Client: A methionine sits on a strand of my target, among leucines and valines, with charged residues nearby. The protein is protein-L-isoaspartate O-methyltransferase from a Spirochaetota bacterium.

Its sequence is: MKSLKKRKEEFIKFLQKNKIPKKVLDAFAAVNQQDFFDEIYEDRLYGQLPIPIGRGETSDEPLALARMIQYCGIKKDFHVLEIGTGSGYSTAVLAQLAKSVTTIEIDEELAVQAKQRFKKTGLSNIRIFHGDGTDIDESLGFFDAIIVLAGCKKRPLLLLHVAKPDSMIVFPMGPAHQQQIALMLNHRDDNVEGLYPVVFKEFCSFMPIIGIYG

My starting minibinder, 63 residues long, is: MTKEEELEMYVKMGLRAFKIYKTSEGEDTDNDVVLDAVFEYLKDSIEDEDEIDEVIEIVRSEV

Modelled complex:
């Protein structure tokens, strides 16, 4: 089996071949997958097979994750909201790009585990909350980009309440076997539901969201 | 809805789609390439391509 270093290099080249921009590639390169997954799955690190993370959940599909992060348009001064912390791996990648990341995980055990991993890896620009990401309020603050890492059956319009003007909301939408990455722009001057256009991108496969959007 | 109100709505949709595509494709992407994507997007809402062309010309003037 190839070393983790070699497998990581190949993983970054795979993303590059799929036109993931350098800024996002550098964020993935700065994070070690082994810090966010159970060591019994070492053979799956940097591969294409799903990695169990507990509680019936698995790792995100790598290319879809990278594309969703790209589509957020993250700048260094951004405050980013992530719904679905999971193992914490995606959160750690986002933290390389943004000024801060607020992440919400509905499963208490996953939230506790991810929090410990953030501490161990020295990531200081992350806030993690255990809670229902479909039922949040302005006490969390306002965000320049929002990424939802679980499949939605309908637009997550309540997230607009914590979105800054012109922020991008990126989420998988559609039935379980035909999800697409969806992009929705918050334009607060027109708070009419029909004026929030959604642009669909590549097909993807994410675990369904728990809550009112699932 | 009046014809003028409908046109204004479609222009707003086009401007928002333009911004979405500009961000997702990259800020250095040629505006004409982005406007082509907006044209295809507007086909979901507008059957008459001459009407889409009218909307696109207004969006072009504002970006």

How do they meet?

Consultant: Every verdict on binding here comes from a computed assessment of a predicted structure, with nothing measured. That methionine is the target's Met168. The binder's first helix lays Ile20 against it and against target Leu183, Leu185 and Val199. Binder Arg16, Lys19 and Glu25 form salt bridges with target Asp190, Asp166 and Lys201, respectively.

Client: In the model, does leucine in place of the binder's Arg16 tighten or loosen the complex?

Consultant: It tightens the modelled complex and becomes the running best. Leucine gives up the bridge to target Asp190 and a hydrogen bond to Leu195's backbone, but still touches His187, Leu195 and Pro197. This largely nonpolar loop patch seems to prefer a hydrophobic partner.

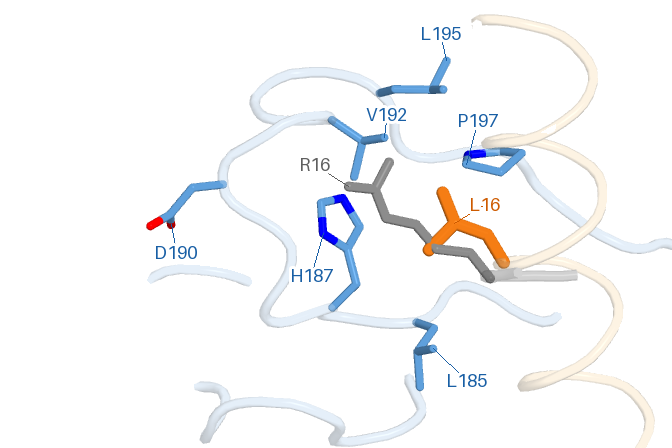
Leucine (orange) in place of Arg16 (gray), with target His187, Asp190, Leu195 and Pro197 (blue). These views use one predicted model apiece and draw its polar contacts as dashes; the text counts only contacts that most of the models share.

Client: Sort isoleucine in place of Thr23: stronger binder, weaker binder, or no change?

Consultant: A much stronger predicted binder, so the mutation stays. Both residues rest against target Met168. Replacing threonine's hydroxyl with hydrocarbon probably suits the greasy methionine, while preserving the branch near the backbone.

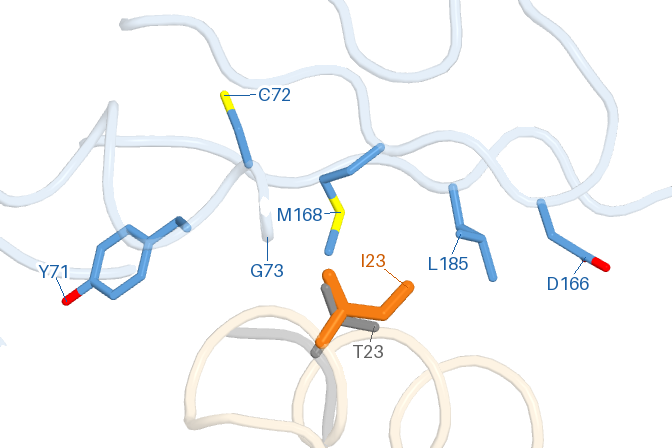
Isoleucine in place of Thr23, with target Tyr71, Met168 and Leu185.

Client: Does leucine in place of that new Ile23 reduce binding?

Consultant: Yes, it reduces predicted binding, and isoleucine remains. Leucine still reaches target Met168, but neighboring binder Ser24 loses its backbone hydrogen bond to target Gln70. Branching apparently matters as well as hydrophobicity.

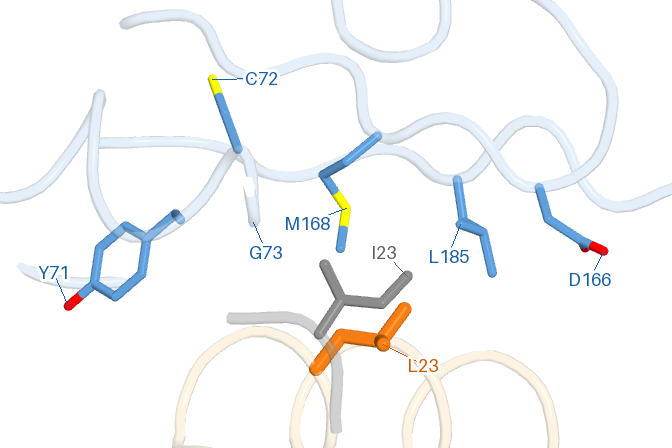
Leucine in place of Ile23, with target Tyr71, Met168 and Leu185.

Client: Is valine in place of Ala17 likely to make the binder stickier?

Consultant: Yes, likely stickier, and it joins the running best. Alanine has no steady target contact, whereas valine reaches from the first helix to target Pro197, plausibly filling a gap. Binder Met13 also gains contact with target Leu195, and binder Tyr41 hydrogen-bonds to the backbone of target Val198.

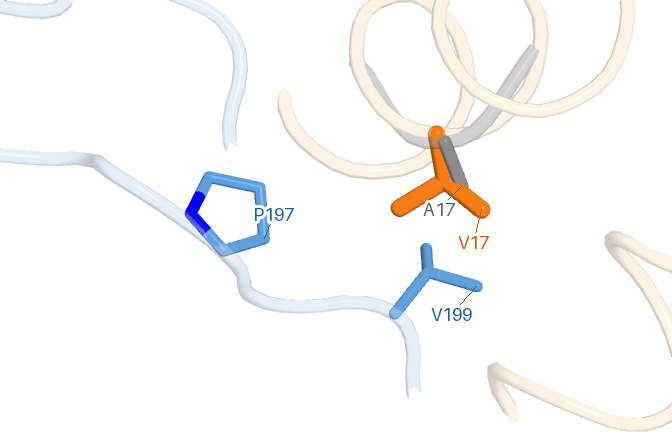
Valine in place of Ala17, with target Pro197 and Val199.

Client: What's tyrosine in place of Ser24 likely to do to binding?

Consultant: Likely diminish it greatly, so serine stays. Tyrosine keeps serine's contact with target Tyr71, reaches Leu183 and hydrogen-bonds to Lys201. However, the backbone bond to target Gln70 disappears, as does binder Glu25's bridge to Lys201. The added contacts apparently cannot repay those losses.

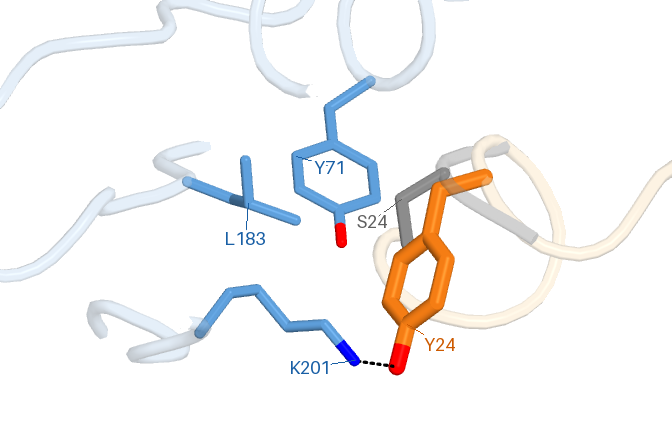
Tyrosine in place of Ser24, with target Tyr71, Leu183 and Lys201.

Client: Does methionine in place of Tyr21 tighten or loosen the modelled complex?

Consultant: Neither; it is about unchanged, and the running best keeps tyrosine. Either side chain touches target Val199 from the first helix, so the ring seems dispensable. Gains elsewhere, including binder Val17 against Val199, bring no clear benefit.

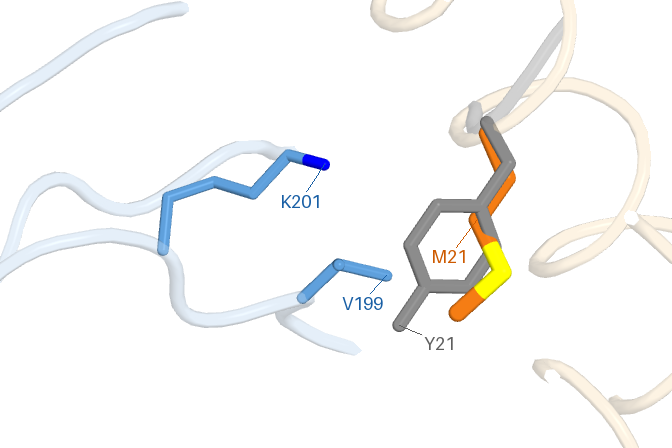
Methionine in place of Tyr21, with target Val199 and Lys201.

Client: Which bin for histidine in place of Ser24: stronger, weaker, or no change?

Consultant: Far weaker in the prediction, so it is dropped. Like tyrosine, histidine lies against target Tyr71, Leu183 and Lys201, while the Gln70 hydrogen bond and Lys201 salt bridge vanish. Even this smaller ring may be too bulky.

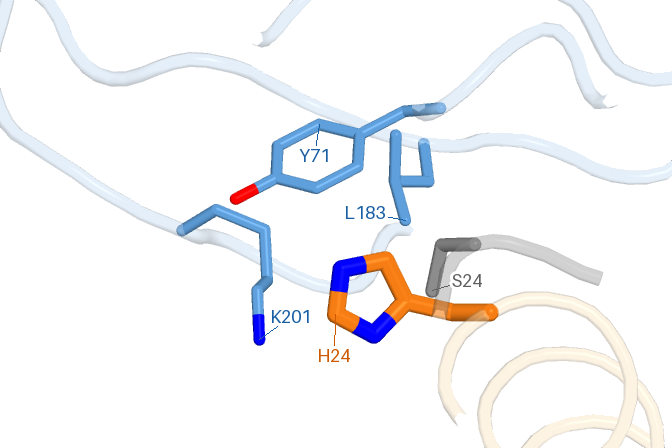
Histidine in place of Ser24, with target Tyr71, Leu183 and Lys201.

Client: Does leucine in place of Ile20, together with methionine in place of Ser24, reduce binding?

Consultant: Yes, predicted binding falls sharply, and neither is kept. Leucine adds target Met184 to isoleucine's partners, and methionine reaches target Leu183 and Lys201. The hydrogen bonds to target Gln70 and Val198 are lost, along with the Lys201 bridge. This mutant alone cannot divide the blame.

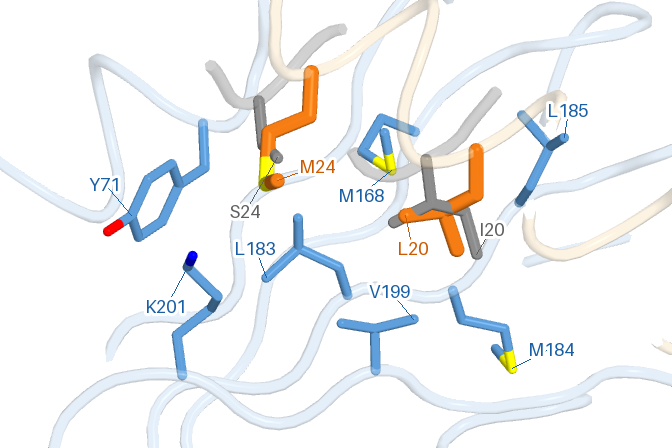
Leucine and methionine in place of Ile20 and Ser24, with target Met168, Leu183 and Lys201.

Client: Are leucine in place of Tyr21 and arginine in place of Ser24 likely to make the binder stickier?

Consultant: No, likely far less sticky, so the running best stands. The mutant cannot be placed reliably on the target, leaving its contacts unknown. A long, positive arginine near target Lys201 could be unfavorable, but that is conjecture, and leucine may contribute.

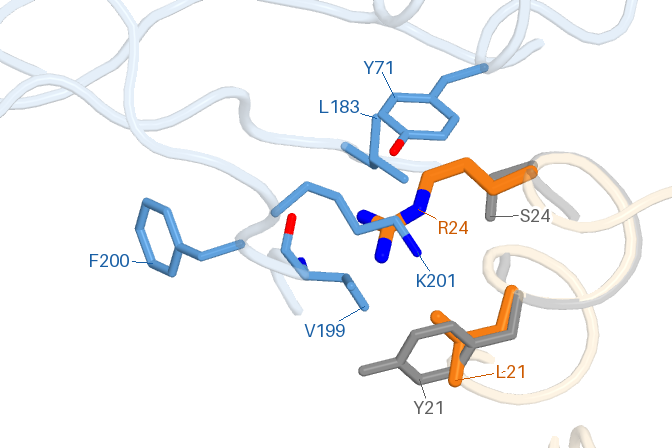
Leucine and arginine in place of Tyr21 and Ser24, laid onto the earlier pose, with target Tyr71, Val199 and Lys201.

Client: What are isoleucine in place of Leu16 and aspartate in place of Glu25 likely to do?

Consultant: Likely enhance binding, and both carry forward. Isoleucine retains leucine's loop contacts and adds target Leu185, while the shorter aspartate preserves the Lys201 bridge. Binder Lys12 gains a salt bridge to target Asp189, and binder Met13 and Val17 reach target Pro197 and Val199, respectively. The helix may sit more snugly, though neither mutation can take individual credit.

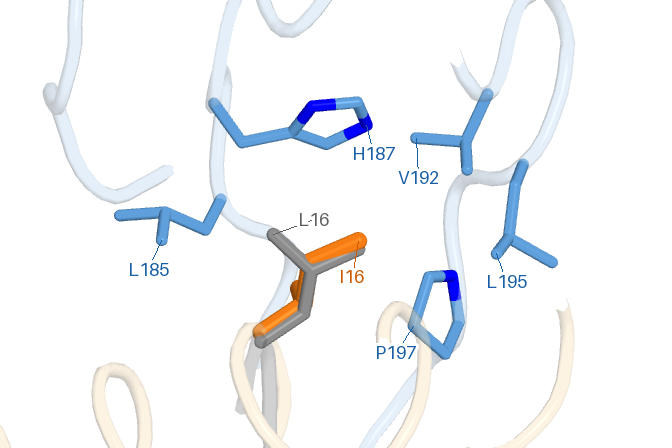
Isoleucine in place of Leu16, with target Leu185, His187, Leu195 and Pro197.

Client: Does phenylalanine in place of Tyr41, on the binder's second helix, tighten or loosen the complex?

Consultant: Neither; modelled binding is about the same, and tyrosine stays. Without the hydroxyl, the hydrogen bond to target Val198 goes, and the ring touches Pro197 and Val199 instead of Val198 and Val199. That bond seems either minor or offset by the new packing.

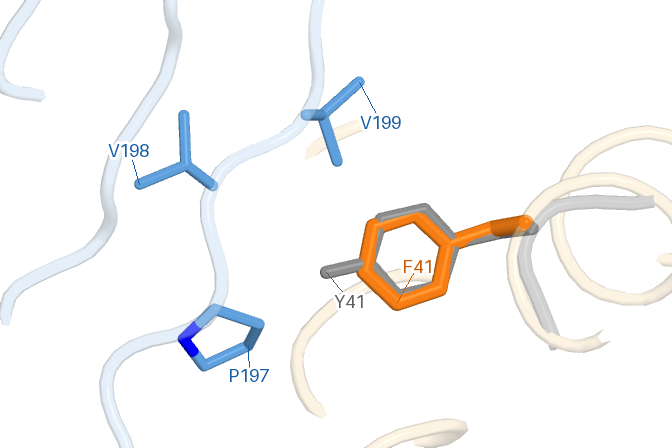
Phenylalanine in place of Tyr41, with target Pro197, Val198 and Val199.

Client: Sort isoleucine in place of Met9 plus glutamate in place of Met13: stronger, weaker, or no change?

Consultant: No appreciable predicted change, and neither is adopted. Binder position 9 only grazes target Leu195 either way, and glutamate keeps target Pro197 but loses Leu195. The bridge to target Asp189 and binder Tyr41's contacts with target Val198 also go. The contacts don't explain why these losses cost so little.

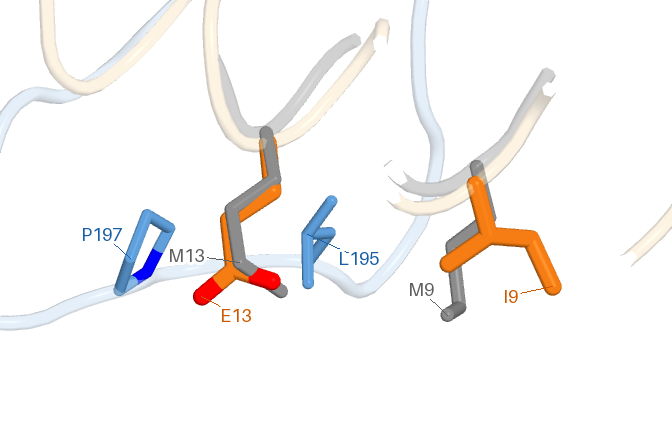
Isoleucine and glutamate in place of Met9 and Met13, with target Leu195 and Pro197.

Client: Does glutamate in place of Ser24 reduce binding?

Consultant: Yes, the computed drop is large, and serine remains. Glutamate forms a salt bridge with target Lys201, but binder Asp25 loses its own, and the bond to target Gln70 disappears again. Since even a complementary charge fares badly, size is the likelier problem.

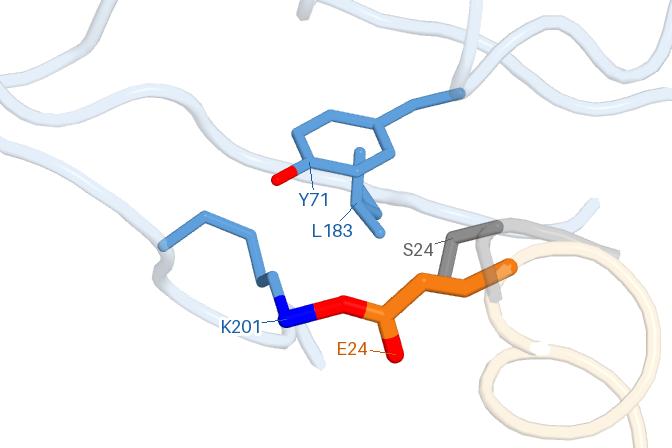
Glutamate in place of Ser24, with target Tyr71, Leu183 and Lys201.

Client: Is methionine in place of Val17 likely to make the binder stickier?

Consultant: No, likely much less sticky, so valine stays. Methionine touches the same target residues, Pro197 and Val199, but binder Ile16 leaves target Leu185 and binder Tyr41 stops resting against target Val198. The longer side chain may wedge the surfaces apart.

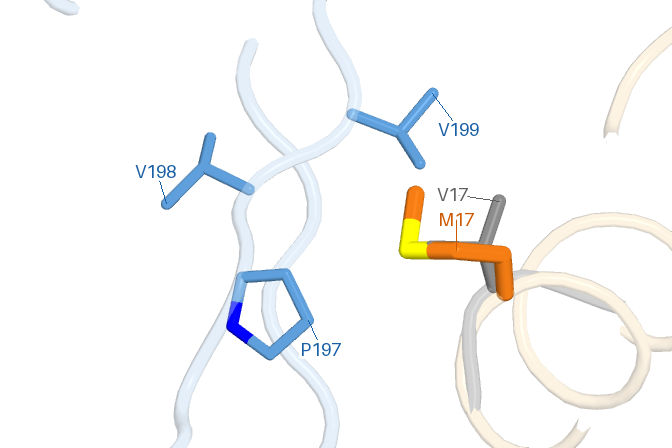
Methionine in place of Val17, with target Pro197, Val198 and Val199.

Client: What's tryptophan in place of Ile20 likely to do to binding?

Consultant: Likely diminish it severely, and it is set aside. No dependable bound arrangement emerges. Isoleucine nestles among target Met168, Leu183, Leu185 and Val199, where a large double ring presumably cannot fit.

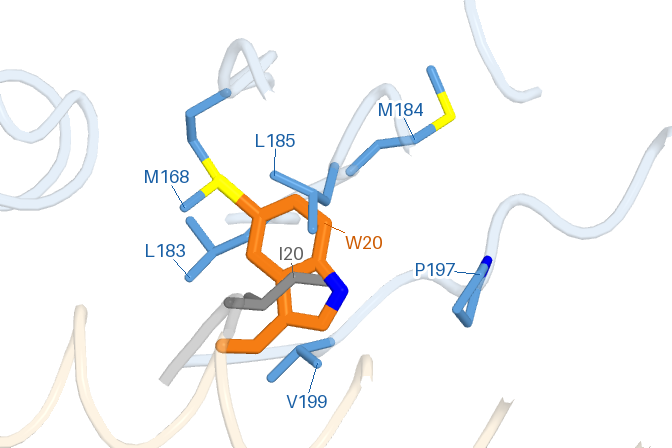
Tryptophan in place of Ile20, with target Met168, Leu183, Leu185 and Val199.

Client: Does leucine in place of Ile20, by itself, tighten or loosen the complex?

Consultant: It loosens the modelled complex, so isoleucine stays. Leucine keeps the same partners and adds target Met184, yet binder Lys12, Val17 and Ser24 lose their respective links to target Asp189, Val199 and Gln70. Its different branching may shift the helix.

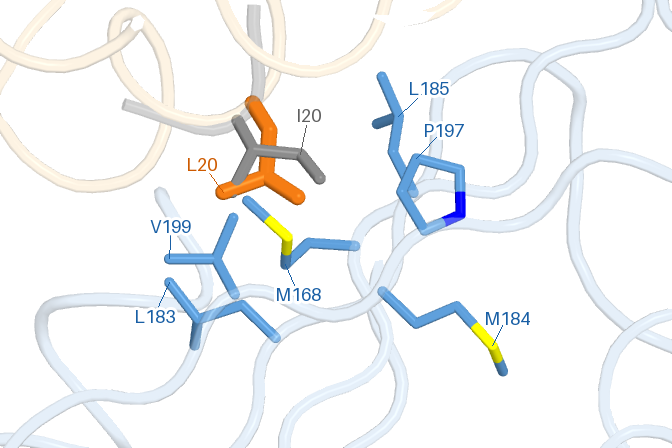
Leucine in place of Ile20, with target Met168, Leu183, Met184 and Leu185.

Client: Which design comes out best overall?

Consultant: The one carrying Ile16, Val17, Ile23 and Asp25. It is predicted to bind far better than the start, with a confidently modelled interface.

Its sequence is: MTKEEELEMYVKMGLIVFKIYKISDGEDTDNDVVLDAVFEYLKDSIEDEDEIDEVIEIVRSEV

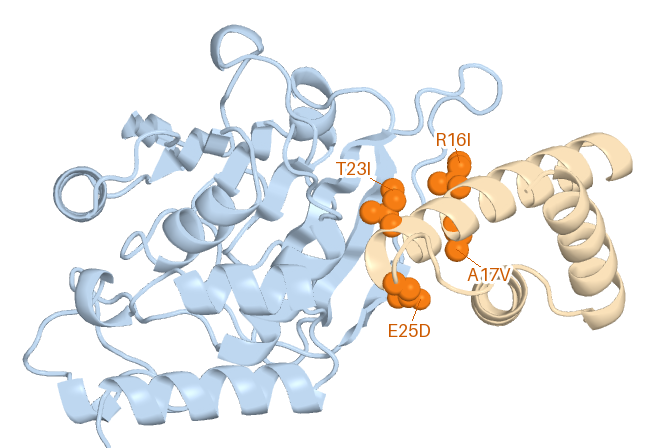
The final complex, with the target pale blue, the binder pale orange and side chains that differ from the start as orange spheres.

Client: So what does this target want from a binder?

Consultant: The predictions favor a helix presenting compact hydrophobic side chains, branched near the backbone. Binder Ile20 sits among target Met168, Leu183, Leu185 and Val199, binder Ile23 covers Met168, and binder Ile16 and Val17 meet the loop around target Pro197. They also favor a small residue at binder position 24, where serine beats every larger replacement tried. Binder Lys12, Lys19 and Asp25 supply flanking salt bridges, though their individual worth is untested, while positions 9, 13, 21 and 41 tolerate some change.

Avoid bulk at 24, methionine at 17, tryptophan at 20, and leucine at 20 or 23. In these models, a side chain that touches more of the target can still weaken binding when its neighbors lose their hold.